# Edits to a minibinder against archaeal ribonuclease P protein component 2

The target was ribonuclease P protein component 2 from Archaea.

Target sequence: MAKKPSKRLKPVLPSLKEKKRYLVFEIISKSKIKQAAKLPEIFLKAVKNFIGELGTAGMGFRYLKENYTADMQRGMIRVNHNYVNELKSSLALIKEIERQPAIVKSVGVSGIIKKAKQKYLKEGEK

Starting binder: NEEEEKKEEEELLKEIKEEGVEVQGLGEDEISKLAFKVMREEFKGDLEALRMIKKKLKEIKNQ

In silico complex, binder last:
């Protein structure tokens, strides 16, 4: 495990322009979603329909499957900071999931994954 | 100015609601009725996002 030395002048540190945001979504539906493993495909299709293939690549869309909570139907998507509104808008246009009406809303956004989990996915609060 | 932005926001929301019924076939079920209310709250004060949503709904309609 090697760390790059931070004191040498030659290396250029990453730009703040590529900051990530962690969006917690919630699915509101009458019946619980049965095939949660298919949600990334559904969301990615909605994003591509909204801003196209090139826009999707620039968005930095990354579904974080390990954070899905079936009881609350909440999960987490990582996105580049300047594409949060495009992601929210893409999800807002989803009208059904598993052939039932559904809403996909943004519960909250954080620049720090631990804070997003604690505030919006807190264990023991259903 | 705030009054002009608030008026535009309300007009955008009205158009989005009308397009949602026409284009996406929003039904009378409880979830479909709730969807507009949730969107209004989520995008409150976000004119840029609302403009994008309206534009996209019109593009879908014209396909």
């Amino acid at each position: 495990m090697a760390k790059k030395p931070s004191k040498r002048l030659k290396p250029v540190l990453p730009s703040l322009k590529e900051k990530k945001r962690y969006l917690v979504f919630e699915i509101i539906s009458k019946s619980k979603i049965k095939q949660a493993a298919k949600l990334p495909e559904i969301f990615l299709k909605a994003v591509k329909n909204f801003i196209g293939e090139l826009g999707t690549a620039g968005m930095g869309f990354r579904y974080l499957k390990e954070n899905y909570t079936a009881d609350m139907q909440r999960g987490m998507i990582r996105v580049n900071h300047n594409y949060v509104n495009e992601l929210k808008s893409s999800l807002a246009l989803i009208k059904e999931i598993e052939r039932q009406p559904a809403i996909v809303k943004s519960v909250g956004v954080s620049g720090i994954i631990k804070k997003a989990k604690q505030k919006y996915l807190k264990e023991g609060e259903k | 100015n705030e009054e002009e932005e608030k008026k535009e926001e309300e007009e955008l929301l009205k158009e989005i609601k009308e397009e949602g019924v026409e284009v996406q076939g929003l039904g009378e079920d409880e979830i479909s009725k709730l969807a507009f209310k949730v969107m209004r709250e989520e995008f409150k004060g976000d004119l840029e996002a609302l403009r994008m949503i309206k534009k996209k709904l019109k593009e879908i309609k014209n396909q």

All structures and binding changes described here were predicted by computer, and none was measured in the lab.

## Round 1: L57K

The first edit, L57K, replaced a leucine in the binder's third helix that rested against target L93. The variant underperformed the starting design in silico by a wide margin.

No reliable bound arrangement emerged, so the lysine's contacts could not be read. A charged amine was probably a poor partner for the target's leucine, since burying it would cost hydration with nothing in return. The starting design remained the reference, meaning the best design so far and the basis for the next edit.

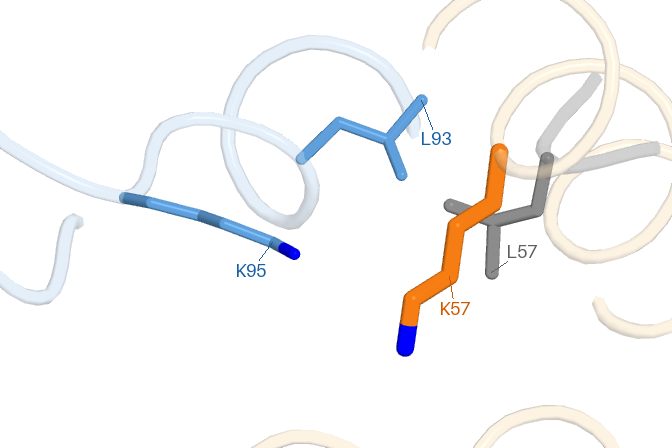
L57K near target L93 and K95, with the old side chain in gray, the new one in orange and target residues in blue. The close-ups each come from a single predicted structure, whose polar contacts are dashed; the text follows the consensus of the predictions, so the two can differ.

## Round 2: I31M

In the binder's second helix, I31 lay against target S29, P101, A102 and I103. Changing it to methionine had a positive predicted effect, and I31M was carried into the reference.

M31 kept P101, A102 and I103 but left S29, while binder D29 lost its contact with target P101. A flexible, unbranched side chain may have settled more easily on this nonpolar patch, although the contacts alone did not explain the gain.

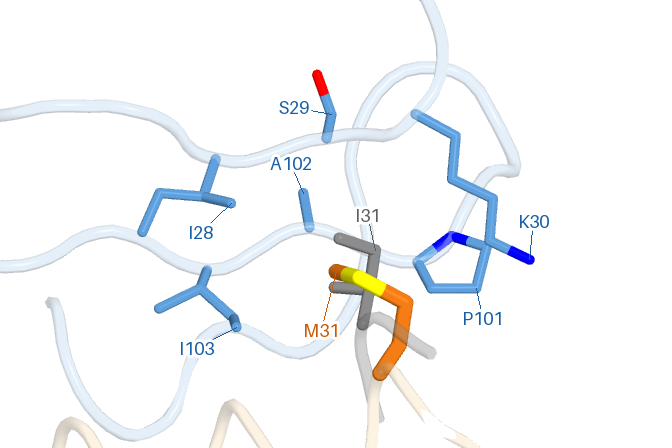
I31M beside target S29, P101, A102 and I103.

## Round 3: I53T

Binder I53, in the third helix, sat against target S89. With threonine in its place, the design fell far below the reference in silico.

T53 formed a hydrogen bond to S89 and touched target L93. Elsewhere, binder M52 lost target N85, and binder E42 moved its hydrogen bond from the backbone of target S106 to the side chain. The new bond to S89 apparently could not repay the loss of nonpolar bulk, even though the partner was a serine. I53 stayed.

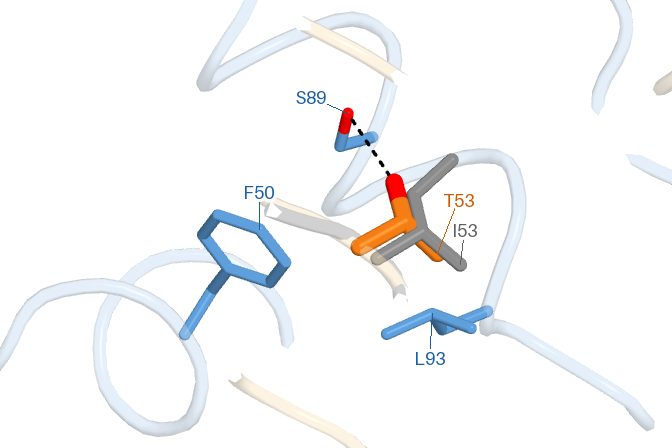
I53T with target F50, S89 and L93.

## Round 4: E42D

E42D shortened an acidic side chain in the binder's second helix that touched target S106 and hydrogen-bonded to its backbone. The predicted effect was neutral, and the reference kept E42.

D42 preserved both interactions and added a hydrogen bond from its own backbone to target K88. Either acid could evidently reach the target's strand, which suggested some freedom in side-chain length.

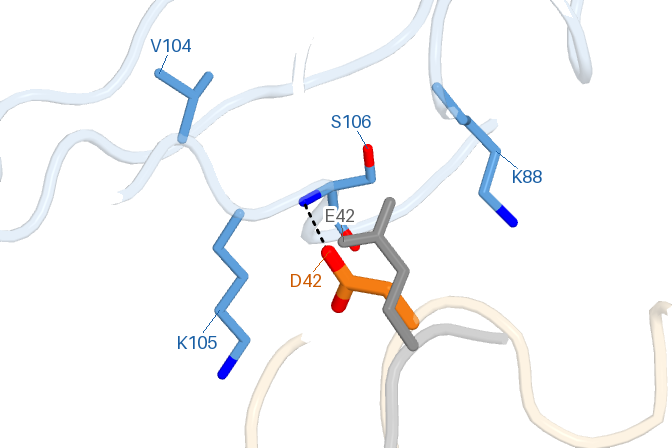
E42D among target K88, V104, K105 and S106.

## Round 5: A49R

Binder A49, in the third helix, made contact with target N85. Substituting arginine had a strongly negative predicted effect, and the edit was dropped.

R49 still touched N85 and also hydrogen-bonded to it, but binder D46 lost its own bond to N85 and binder M52 lost contact with it. Binder E42 gained a bond to the side chain of target S106. The long arginine seemed to have crowded its neighbours away from N85.

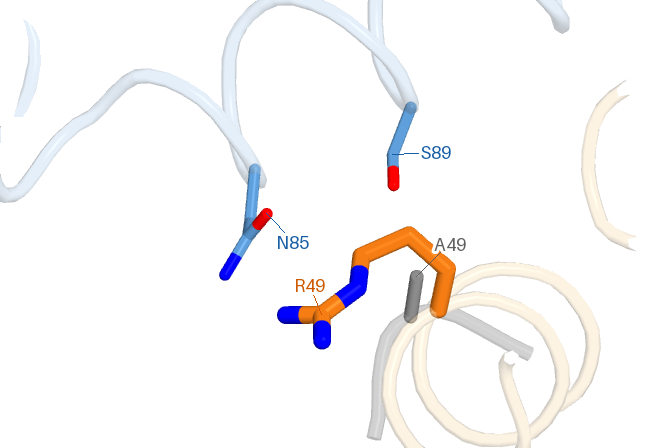
A49R next to target N85 and S89.

## Round 6: F43L

The ring of F43, in the binder's second helix, covered target K88, S89 and A92. The leucine variant heavily underperformed the reference in silico, so F43 was retained.

L43 only grazed K88 and S89 and no longer reached A92, while binder M52 came away from target N85 and E86. New contacts of binder Q24, L34 and I53, with target K95, I28 and F50 respectively, did not compensate. Leucine probably lacked the reach and flat face needed to cover this stretch of target helix.

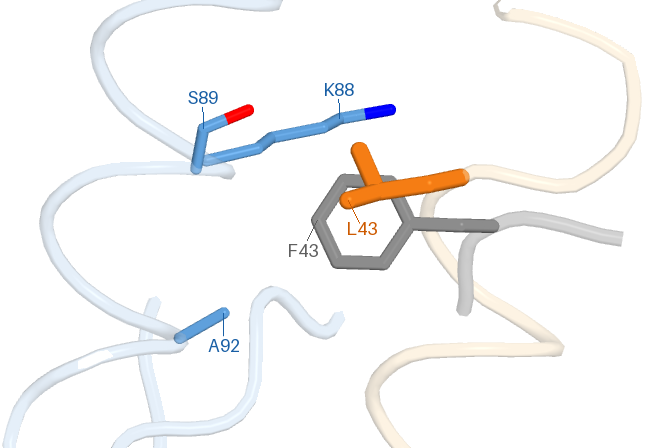
F43L facing target K88, S89 and A92.

## Round 7: M31R

M31R put a positive charge where the binder's methionine had touched target P101, A102 and I103. The predicted effect was negative and large, and M31 was kept.

R31 held only P101, and in the third helix binder K56 and L57 both lost target L93. A bulky, charged group was probably hard to accommodate on this nonpolar patch, and the distant losses suggested that the whole binder had shifted.

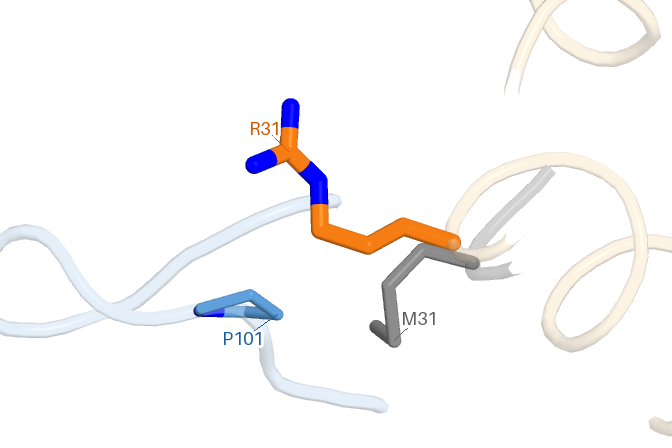
M31R near target P101, with the old binder laid onto the new pose.

## Round 8: Q24E

In the binder's first helix, Q24 hydrogen-bonded to the backbone of target L93, and its own backbone bonded to target K95. Glutamate at this position underperformed sharply in silico and was not adopted.

E24 lay against K95 but made neither hydrogen bond. Glutamine's amide can donate a bond to a backbone carbonyl, whereas a carboxylate cannot. The likely problem was a negative charge placed near that carbonyl oxygen, with no salt bridge to K95 to offset it.

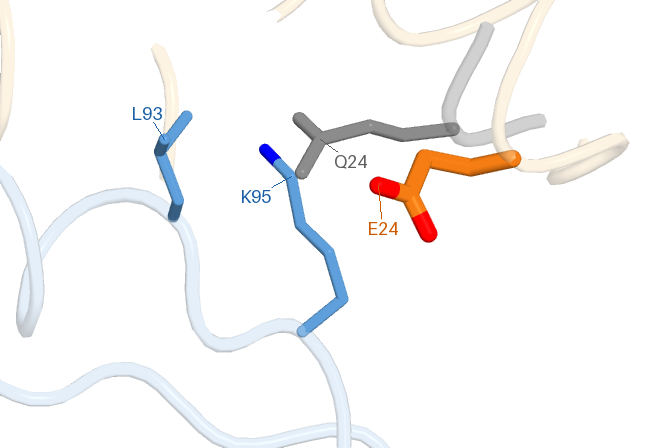
Q24E alongside target L93 and K95.

## Round 9: D46L

D46, in the loop between the binder's second and third helices, hydrogen-bonded to target N85. Exchanging it for leucine had a severely negative predicted effect, leaving the reference unchanged.

The variant could not be placed on the target with confidence, so any explanation was tentative. Leucine could not make the bond to N85. It may also have unsettled the loop, since short polar side chains often cap the start of a helix.

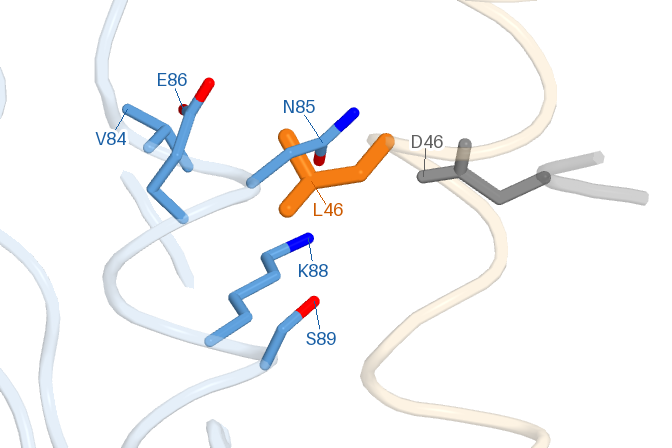
D46L near target N85, E86, K88 and S89, with the variant laid onto the earlier design's pose.

## Round 10: K56V

Binder K56, in the third helix, lay along target F50 and L93 and hydrogen-bonded to the backbone of target N49. The valine variant underperformed the reference by a long way in silico, and K56 stayed.

V56 still touched F50 and L93, but the bond to N49 was gone. Binder M31 also lost target A102, M52 lost target N85, and E42 lost its bond to the backbone of target S106. Lysine appeared to do two jobs, packing with its carbon chain and bonding with its tip, and valine could do only the first.

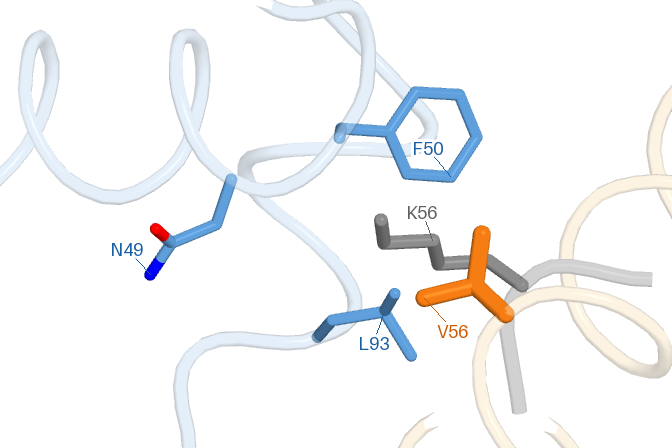
K56V with target N49, F50 and L93.

## Round 11: D46N

D46N removed the charge but kept the shape of the binder's loop aspartate, which hydrogen-bonded to target N85. The variant outperformed the reference in silico and replaced it, now carrying I31M+D46N.

N46 kept the bond to N85, and binder E48 gained one to the same residue, although this brought E48 close to the like charge of target E86. Less negative charge near E86 may have let this region settle against the target. Together with round 9, the result suggested that position 46 needed hydrogen bonding but no charge.

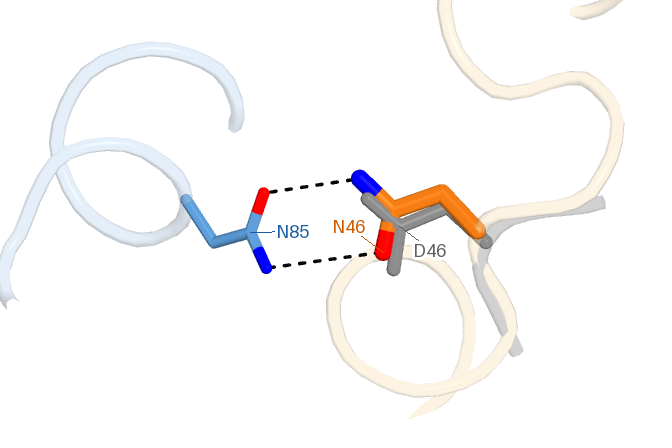
D46N beside target N85.

## Round 12: L34K

L34, in the binder's second helix, leaned on target I103. Lysine here performed on a par with the reference in silico and was not carried forward.

K34 kept I103 and also reached target I28. Its carbon chain probably stood in for leucine while the amine stayed in solvent, an option that position 57 may not have offered.

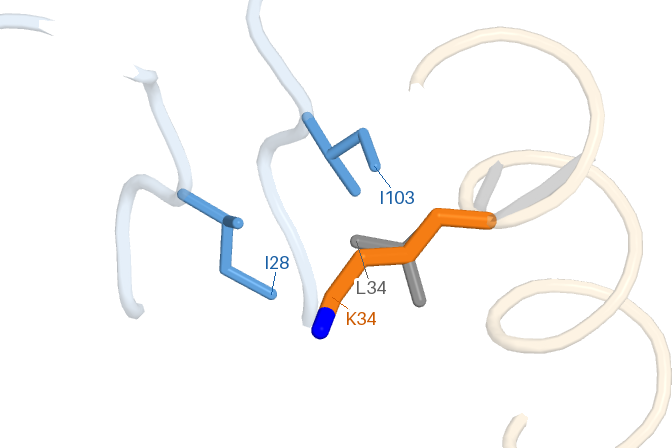
L34K against target I28 and I103.

## Round 13: A49L

A49L enlarged the binder alanine that touched target N85, this time with a nonpolar group. The predicted effect was strongly negative, so the alanine remained.

L49 still met N85, but binder E48 lost its hydrogen bond to that residue and moved away from target E86. Arginine and leucine had now both displaced a neighbour's bond to N85, which pointed to size as the shared problem.

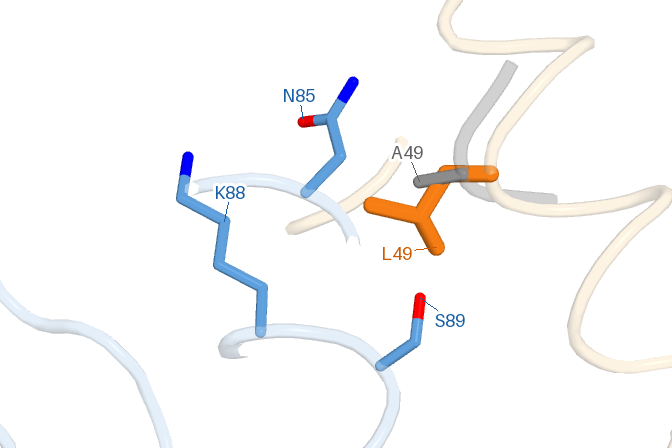
A49L near target N85, K88 and S89.

## Round 14: M31A

M31A cut back the binder side chain that spanned target P101, A102 and I103. In silico, the design performed about as well as the reference, which kept M31.

A31 touched only P101, so the contacts with A102 and I103 seemed dispensable. Arginine's penalty therefore more likely came from its charge and bulk than from losing them. Methionine's earlier gain may have reflected removal of isoleucine's branched shape, though the two edits were made in different backgrounds.

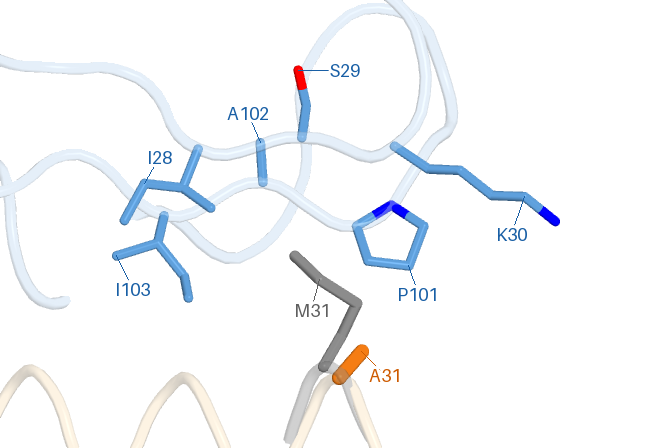
M31A with target P101, A102 and I103.

## Round 15: K58E

K58E reversed the charge of a residue in the binder's third helix that had no consistent contact with the target. The predicted effect was negligible, and K58 was left in place.

E58 did not engage the target either. The position probably faced solvent, where either charge was acceptable.

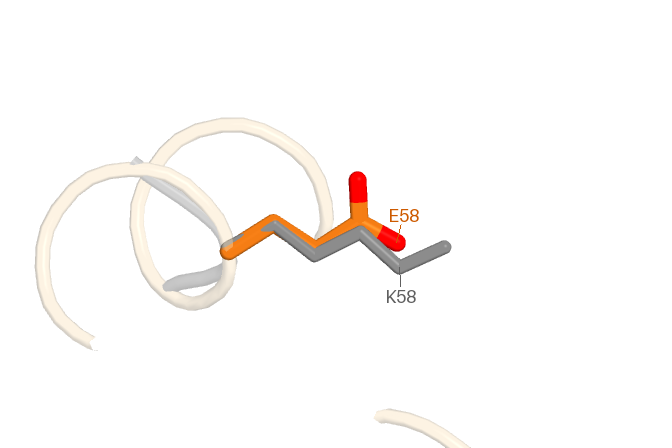
K58E, with no target residue close enough to be drawn.

## Round 16: Q24L

In the reference, binder Q24 hydrogen-bonded to the backbone of target L93 and rested on target K95. Leucine roughly matched it in silico, and the edit was not kept.

L24 lost the hydrogen bond but stayed against K95. The bond was thus apparently not essential, or nonpolar packing made up for it. This supported the inference that glutamate had been penalized mainly for its charge.

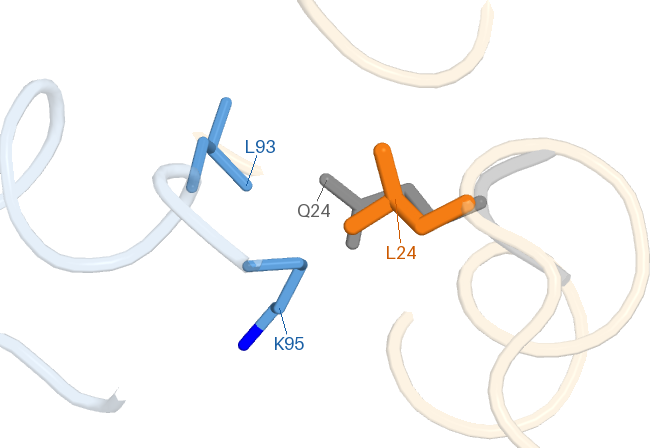
Q24L next to target L93 and K95.

## The best design and what the target wants

The best design carried I31M+D46N. It outperformed the starting binder in silico, and its interface was predicted with confidence.

Final binder: NEEEEKKEEEELLKEIKEEGVEVQGLGEDEMSKLAFKVMREEFKGNLEALRMIKKKLKEIKNQ

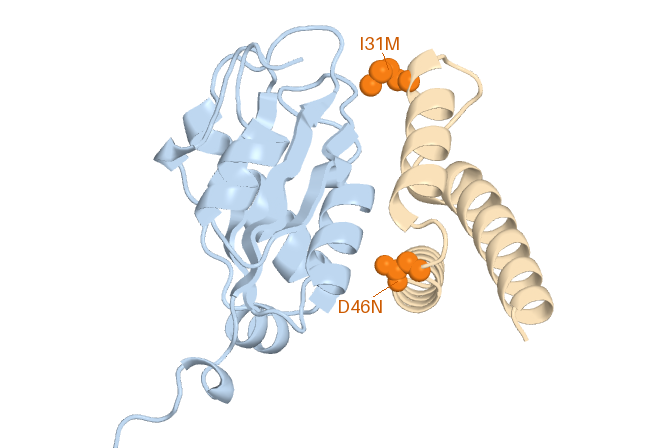
The whole final complex, with the target in pale blue, the binder in pale orange and the side chains changed by I31M+D46N as orange spheres.

The predictions favored firm nonpolar coverage of the target helix from K88 to L93. On the binder, that meant an aromatic ring at 43, isoleucine at 53 and leucine at 57, with K56 lying across target F50 and L93 and bonding to the backbone of target N49. Around target N85, they favored a small residue at binder position 49 and a short hydrogen-bonding one at 46, preferably asparagine. Binder E48, M52, A35 and V38 also touched the target but were never varied.

Other binder positions were more permissive in the predictions. Position 31 took methionine or alanine against target P101, 34 took leucine or lysine against target I103, 42 took either acid at target S106, and 24 took glutamine or leucine beside target K95. Position 58 accepted either charge.

The predictions argued against positive charge at binder positions 31 and 57, negative charge at 24, bulk at 49, a nonpolar residue at 46, and smaller side chains at 43, 53 and 56. A new hydrogen bond did not help when it came at the cost of packing or of a neighbour's contacts.